Mutating a nanobody against a bacterial N-acetyltransferase

The target was an N-acetyltransferase from Eubacteriales, possibly a single domain of it. Its site spanned helices, strands and loops, mixing acidic and basic side chains with aromatic patches.

Target sequence: MEITFDDITLRDYRLSDVEDEVRWTNEDTAWFYSDTPWGKLEPADPGELREDMLQIISELPDIRWRFEIETAGRHIGMVSSYYLDENFEPTPWASIDQHKNAQENSSVRGLGVEICEMDFWGRGIGGKALKALMEYYRGWGEHRFILETWSGNTRMLGCARKLGFTQVKRRKGAYTVDGKKYDGLVLEKCI

Starting nanobody: QVQLQESGGGLVQAGGSLRLSCTTSGFPFTRYTDSWFRQAPGEEREFVGAIGTYSGSADYADSVKGRFTISRDNAKNTFYLQMNSLKTEDTAVYYCAKSRRYYDESLRPWLSYWGQGTQVTVSS

Folding the sequences together gives this model.
């Protein structure tokens, strides 16, 4: 599947993408640690990742949860989604029917975007990719979208503000980065 | 079809021990980061600990370091939370989760799978 939006394409994963994902996981990791400085990124094994992605590509759900981002013929990152309950906590997987949209699963759609090629930061591509992803889910009858971030992620906060997201929940002091406390933020857009 | 199920919750006295299990099946990848979270009534869900996909290293929240241990048994498709020296503030619903190649104390953004939770109650 491909979705063209302005100068970007959202598309399904291809096995040729394994090399980029390995590089972004093992070597070029700034995309992860700028968003999640408290996290730990485990090295990827190329052979194991390839086998895992073969299985995923063979069994793609009708309602996708991930697309790769392309612009100017370059594979630069991905968008993804997940399910949240009425309290913005993860919906238990046993209660998710992958043939149903988020509302039919008593959930709201959380969104993620990763621009893994740093040369492409600051160009508004993340915002375009999130718009395209929201329009994709709107075609499935979904209207509520969540971005989760933290009070120190000024790049994501700027992007969310430009997209018209507004804060609906604050998790005060949820994260510690270099000995300082930062809030978790839950941002919502309805379309 | 992906499944995660927690078990081993219950009532225990302070100072006691309890072992939680997360039994899994149907996962498309061979390896995941395995993690435990908990949520007390009226509180936000919080990170307890995780064990890495390849390294087998584990990280824990400061509140449980030295008391809790995560382990896995890949032959049984099961991972565990051993909880020792339990305190009343450990009372919560405990959730297991699996994610791909990394863990994030906030569980972001994709391929995070969650169980339904098991209640642990620590009485004084």
């Amino acid at each position: 599947m491909e979705i063209t939006f302005d100068d970007i394409t959202l598309r399904d994963y291809r096995l040729s993408d394994v090399e980029d994902e390995v590089r972004w996981t093992n070597e070029d990791t700034a995309w992860f640690y700028s968003d999640t400085p408290w996290g730990k990124l485990e090295p990827a094994d190329p052979g194991e990742l390839r086998e895992d992605m073969l299985q995923i590509i063979s069994e793609l759900p009708d309602i996708r949860w991930r697309f790769e981002i392309e612009t100017a013929g370059r594979h630069i990152g991905m968008v993804s989604s997940y399910y949240l309950d009425e309290n913005f906590e993860p919906t238990p997987w046993a209660s998710i029917d992958q043939h149903k949209n988020a509302q039919e699963n008593s959930s709201v759609r959380g969104l993620g975007v990763e621009i893994c090629e740093m040369d492409f930061w600051g160009r508004g591509i993340g915002g375009k990719a999130l718009k395209a992803l929201m329009e994709y889910y709107r075609g499935w009858g979904e209207h509520r979208f969540i971005l989760e971030t933290w009070s120190g992620n000024t790049r994501m906060l700027g992007c969310a503000r430009k997209l018209g997201f507004t804060q609906v929940k604050r998790r005060k002091g949820a994260y510690t980065v270099d000995g300082k406390k930062y809030d978790g933020l839950v941002l919502e857009k309805c379309i | 079809q992906v499944q995660l199920q927690e078990s081993g919750g219950g009532l225990v006295q302070a100072g006691g021990s309890l072992r939680l299990s997360c039994t899994t099946s149907g996962f498309p990848f061979t390896r995941y980061t395995d993690s435990w979270f908990r949520q007390a009534p009226g509180e936000e869900r919080e990170f307890v600990g995780a064990i890495g996909t390849y390294s087998g290293s584990a990280d824990y929240a400061d509140s449980v370091k030295g008391r809790f241990t995560i382990s896995r048994d890949n032959a049984k498709n099961t991972f565990y939370l051993q909880m020792n020296s339990l305190k009343t503030e450990d009372t919560a619903v405990y959730y297991c989760a699996k994610s791909r190649r990394y863990y994030d104390e906030s569980l972001r953004p994709w391929l995070s799978y969650w169980g339904q939770g098991t209640q642990v109650t620590v009485s004084s």

All structures and outcomes here were computed, and none was measured. Residues are numbered sequentially along each chain, without an antibody numbering scheme. The nanobody began by meeting the target with its three binding loops (CDR1 to CDR3) and part of its framework. Each mutant was made from, and compared with, the best design so far, and only improvements were carried forward.

1. Arg108 to His, in CDR3, made the modelled interface deteriorate. Arginine had only grazed target Glu148, and histidine found no lasting partner. Binder Arg101 also lost its backbone hydrogen bond with target Glu42, so the cost may have been partly indirect.

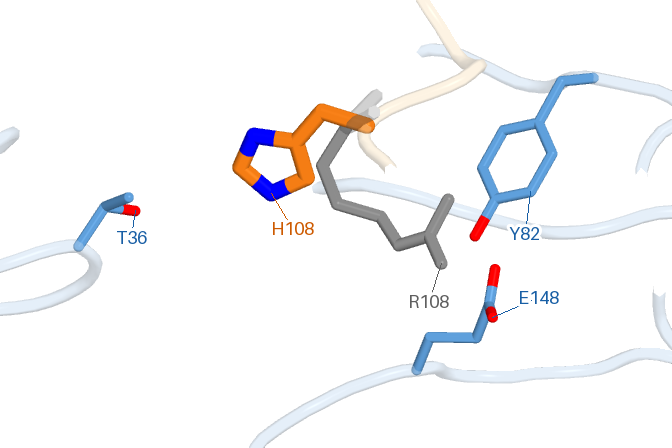
Arg108 to His near target Thr36, Tyr82 and Glu148, with the old side chain gray, the new one orange and target residues blue. Each close-up shows one of several predicted models, with close polar atoms joined by dashes; the text counts only contacts that most of the models share.

2. With Asp104 to Thr, in CDR3, computed binding went up, and the mutation was kept. Aspartate had rested against target Thr36 and hydrogen-bonded to Trp38, whereas threonine bonded to the Trp38 backbone. A neutral hydroxyl may suit this target loop better than a carboxylate, which is costly to strip of water.

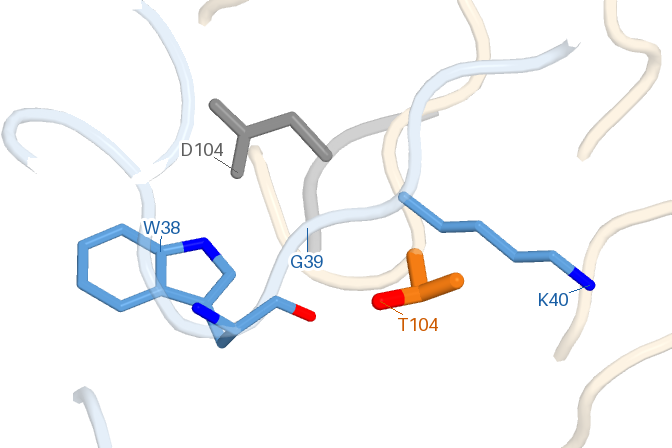
Asp104 to Thr beside target Trp38, Gly39 and Lys40, with the old binder overlaid on the new pose.

3. Phe29 to Leu, in CDR1, left computed binding about level. The ring had lain against target Asp52 and Ile56, while the smaller leucine only brushed Asp52 and Gln55. Renewed CDR3 contacts with target Glu42 and Phe32 may have compensated.

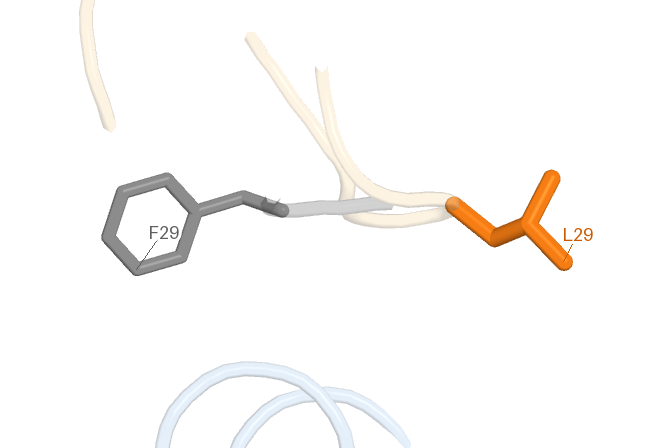
Phe29 to Leu in overlaid poses, with no target residue near enough to draw.

4. Thr30 to Ser, in CDR1, made little difference to the modelled interface. Threonine had scarcely reached target Asp52, and serine held no contact, suggesting that the missing methyl group had contributed little.

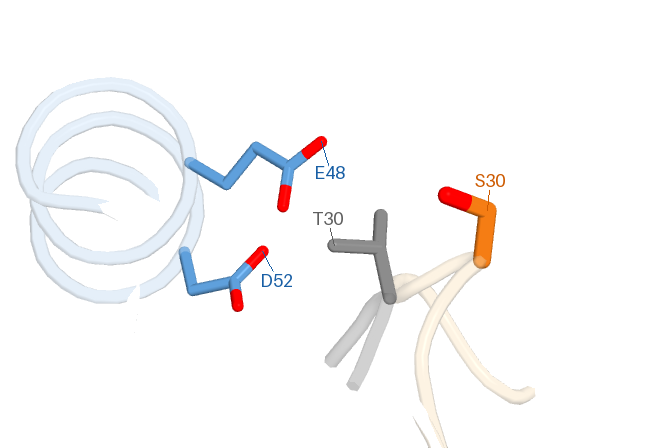
Thr30 to Ser near target Glu48 and Asp52.

5. After Leu111 to Val, in CDR3, computed binding held steady. Leucine had no persistent contact in this model, while valine settled against target Trp65. Neighbouring binder Trp110 exchanged target Arg66 for Glu114, so the packing shifted without evident benefit.

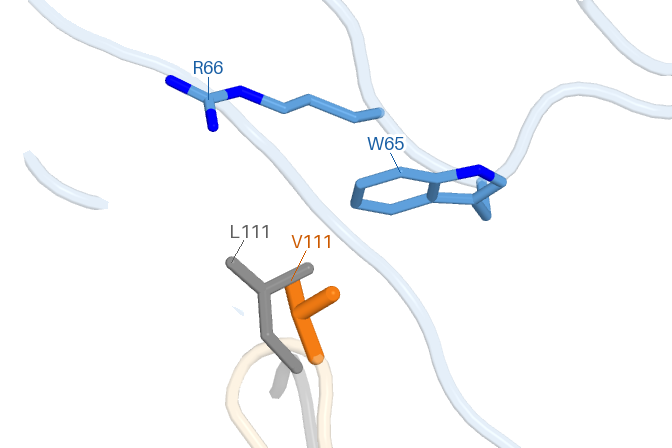
Leu111 to Val beside target Trp65 and Arg66.

6. Pro109 to Arg, in CDR3, improved the modelled interface and was carried forward. Proline had lacked a stable partner, but arginine formed a salt bridge with target Asp35, hydrogen-bonded to Thr36 and lay against Tyr82. Its long, positively charged side chain probably suited this mix of acidic, polar and aromatic groups.

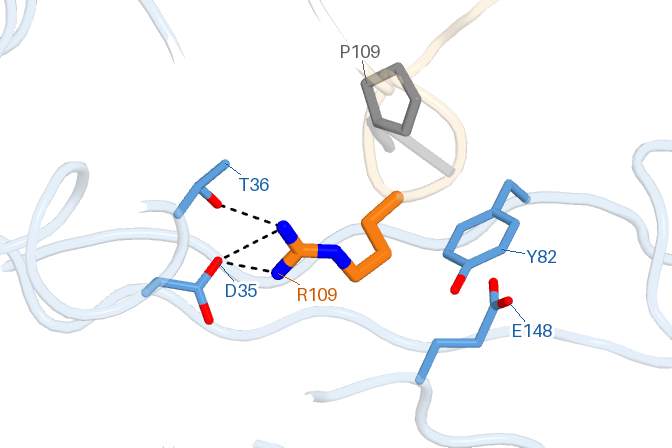
Pro109 to Arg among target Asp35, Thr36, Tyr82 and Glu148.

7. Tyr113 to Phe, in CDR3, hardly moved computed binding. Both rings rested on target Trp93, which suggests that the aromatic surface mattered more than the hydroxyl.

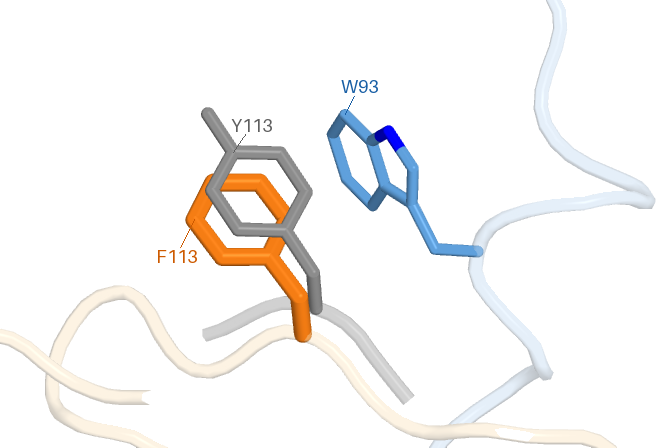
Tyr113 to Phe beside target Trp93.

8. With Ser55 to Gly, in CDR2, the modelled interface fared about the same. Serine's hydrogen bond to target Glu42 disappeared, and glycine offered no replacement. Binder Thr53 gained a bond to that glutamate, perhaps covering the loss.

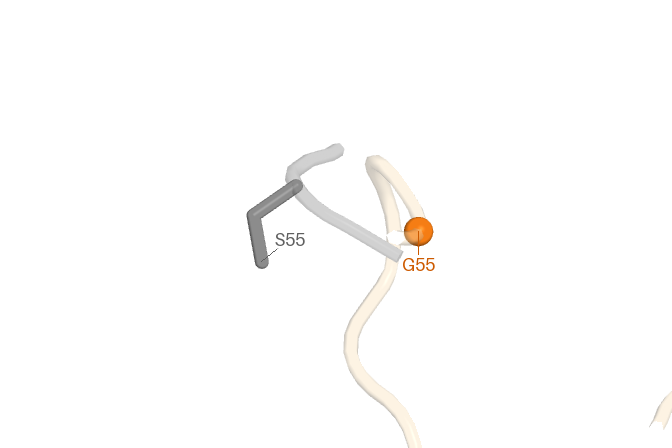
Ser55 to Gly in overlaid poses, with no target residue within drawing range.

9. Tyr102 to Phe, in CDR3, brought no real change in computed binding. Tyrosine had paired backbones with target Glu42, pressed against Glu42 and Ala44, and hydrogen-bonded to Asp52. Phenylalanine merely skimmed target Lys40 and Leu41. The contacts do not explain why this loss was tolerated.

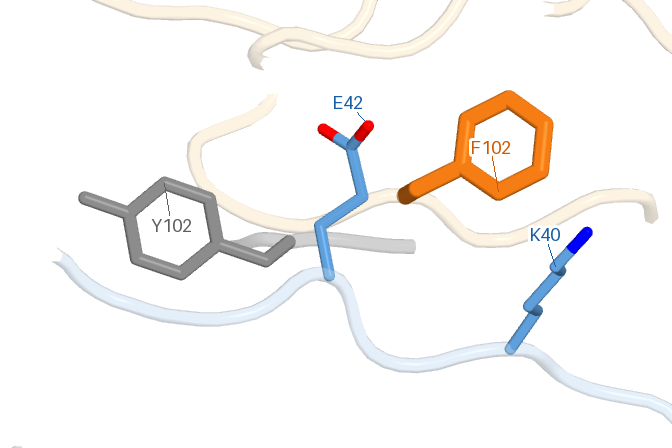
Tyr102 to Phe in overlaid poses, near target Lys40 and Glu42.

10. Arg100 to Pro, in CDR3, left the modelled interface no better or worse. Arginine had leaned on target Ile56, while proline made no lasting contact. Binder Phe29 also lost its packing, possibly offset by binder Thr30 meeting target Asp52 and binder Gln116 meeting target Ala94.

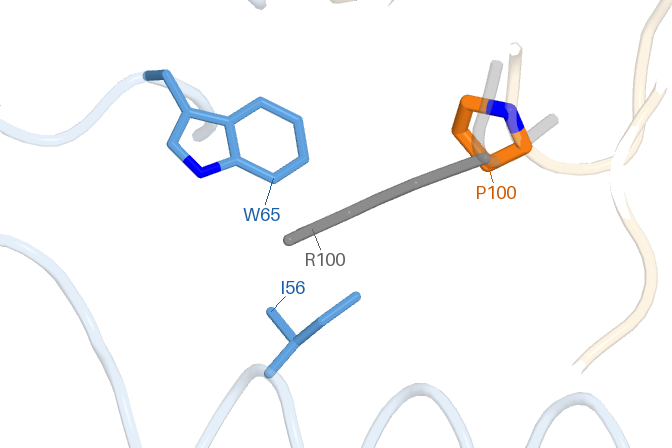
Arg100 to Pro near target Ile56 and Trp65.

11. For Thr53 to Arg, in CDR2, computed binding stayed much as it was. Both residues hydrogen-bonded to target Glu42 through their backbone, and arginine added packing there but no salt bridge. Placing a positive charge near an acid was not enough.

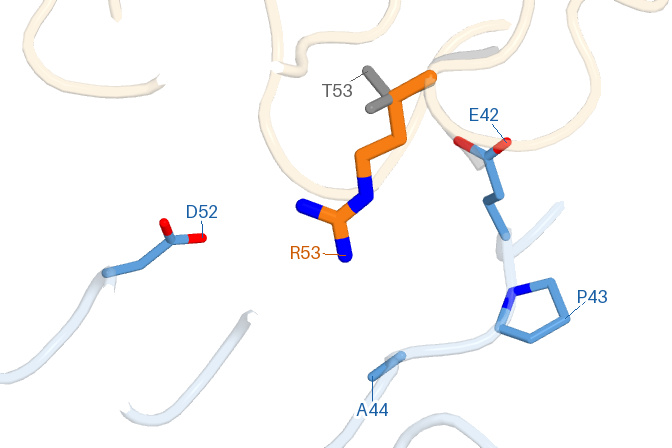
Thr53 to Arg near target Glu42, Pro43, Ala44 and Asp52.

12. Gly52 to Ser, in CDR2, sent computed binding up and joined the best design so far. Glycine had only just reached target Glu42, whereas serine hydrogen-bonded to it, although binder Thr53 and Tyr54 lost their backbone bonds there. CDR1 also gained packing against target Met53 and Ile56, so both the hydroxyl and a shift in the loops may have helped.

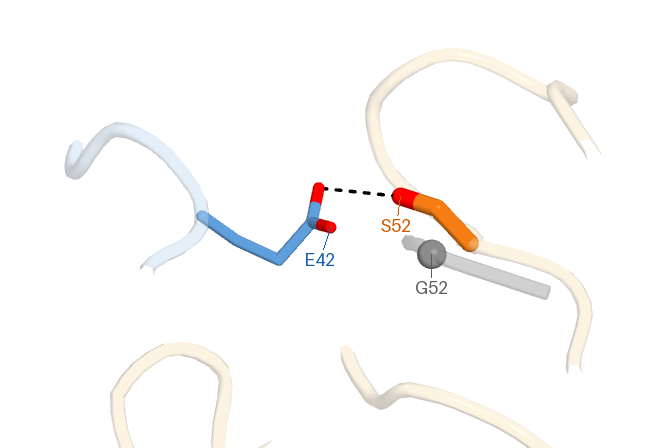
Gly52 to Ser beside target Glu42.

13. Arg101 to Tyr, in CDR3, had little net effect on the modelled interface. Arginine's backbone bond with target Glu42 gave way to tyrosine resting on Leu41. Binder Tyr102 gained a backbone bond with target Lys40, plausibly preserving the hold on that loop.

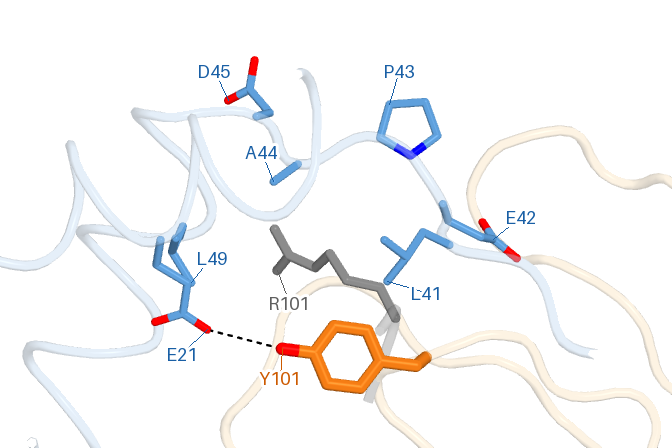
Arg101 to Tyr near target Glu21, Leu41, Glu42 and Leu49.

14. With Thr104 to Asp, restoring the original CDR3 residue, computed binding went down sharply. Both side chains lightly touched target Gly39 and Lys40, and aspartate also grazed Trp38. Elsewhere, binder Phe29, Thr30 and Tyr102 lost packing against target Met53, Asp52 and Trp31, respectively. The direction agreed with mutant 2, though the local contacts do not account for the size of the drop.

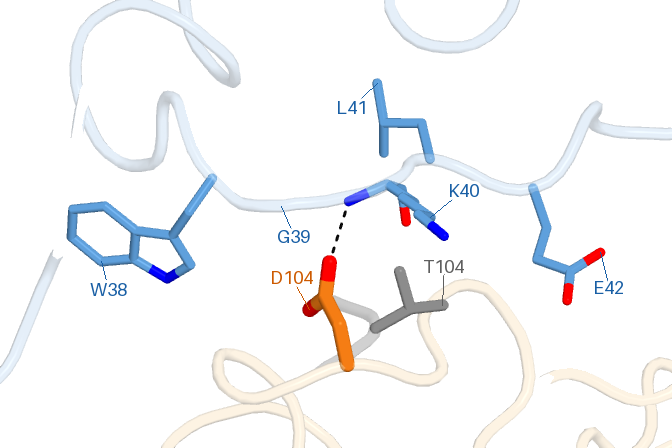
Thr104 to Asp along the target loop from Trp38 to Glu42.

15. Leu111 to Tyr, in CDR3, kept computed binding roughly even. Leucine by now sat against target Trp65, and tyrosine lost that contact. New packing elsewhere, including binder Leu107 on target Trp38, may have balanced it.

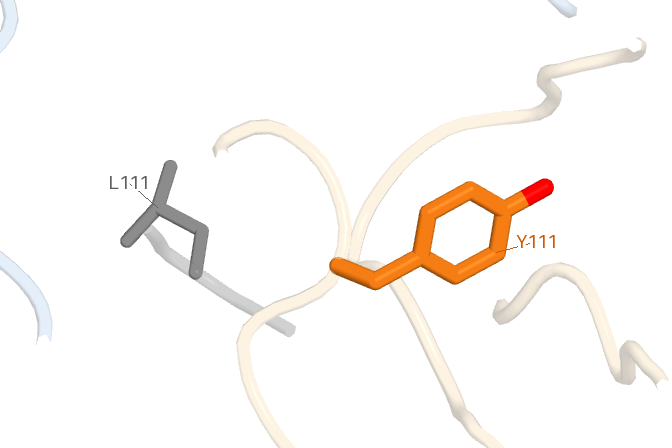
Leu111 to Tyr in overlaid poses, with no target residue close enough to show.

16. After Arg31 to His, in CDR1, the modelled interface was about as good as before. Packing and a salt bridge with target Glu48 were replaced by a hydrogen bond to the same residue, suggesting that a polar partner sufficed.

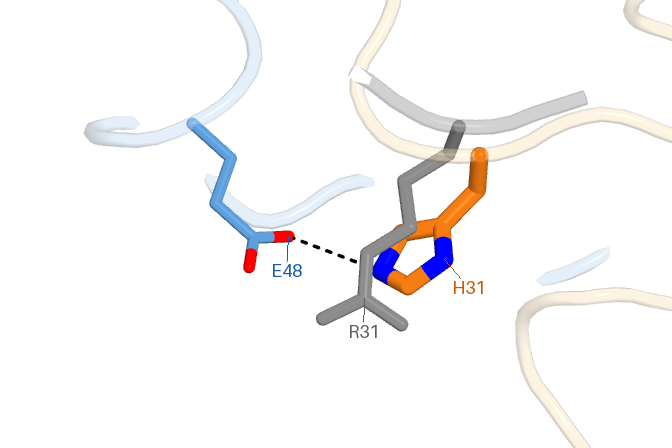
Arg31 to His beside target Glu48.

17. Leu111 to Val, tried again in CDR3 with binder Arg109 and Ser52 now present, caused the modelled interface to deteriorate. Valine failed to keep leucine's contact with target Trp65, and CDR1 lost contacts with target Asp52, Met53 and Ile56. The same mutation had been neutral in mutant 5, so its effect apparently depended on the surrounding design.

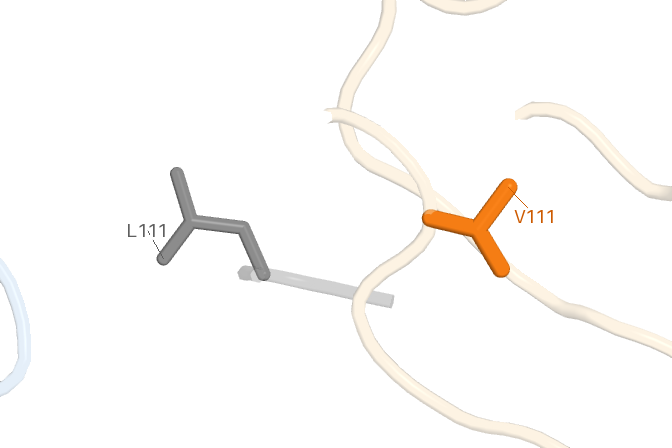
Leu111 to Val in overlaid poses, with no target residue near enough to appear.

The best design overall was mutant 12, which combined Asp104 to Thr, Pro109 to Arg and Gly52 to Ser. Its computed binding was far better than that of the starting nanobody, and its interface was predicted with confidence.

Final sequence: QVQLQESGGGLVQAGGSLRLSCTTSGFPFTRYTDSWFRQAPGEEREFVGAISTYSGSADYADSVKGRFTISRDNAKNTFYLQMNSLKTEDTAVYYCAKSRRYYTESLRRWLSYWGQGTQVTVSS

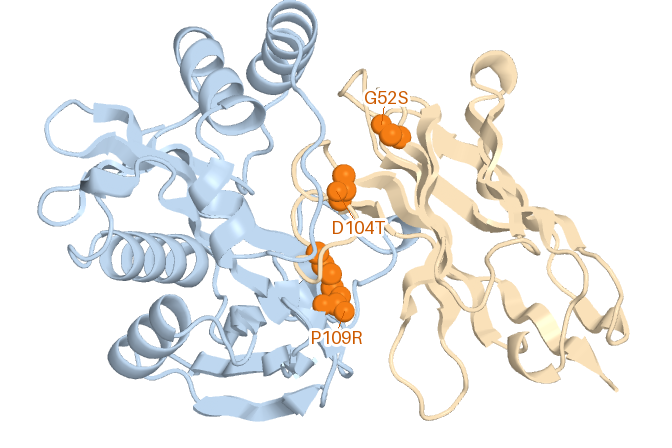
The final complex, with the target pale blue, the binder pale orange and the mutated side chains Ser52, Thr104 and Arg109 as orange spheres.

For this target, the predictions favor small, neutral hydroxyl side chains facing its Trp38 to Glu42 loop: serine at binder position 52 and threonine at 104. They also favor arginine at 109, which retained its packing on target Tyr82 in the final model, though not its earlier salt bridge.

Around these, the modelled interface rested on hydrophobic packing by binder Phe29 against target Met53 and Ile56, binder Leu111 against target Trp65, and binder Tyr113 against target Trp93. Binder Arg31 gave target Glu48 a polar partner. Each of these binder positions tolerated a substitution without gaining from it. In the framework, binder Glu44 paired with target Lys169 and Arg171, binder Arg45 with target Glu89, and binder Trp114 lay on target Pro90, although no mutant tested their importance.

Above all, the predictions disfavor aspartate at binder position 104. They also argue against histidine at 108 and, once Ser52 and Arg109 are in place, valine at 111.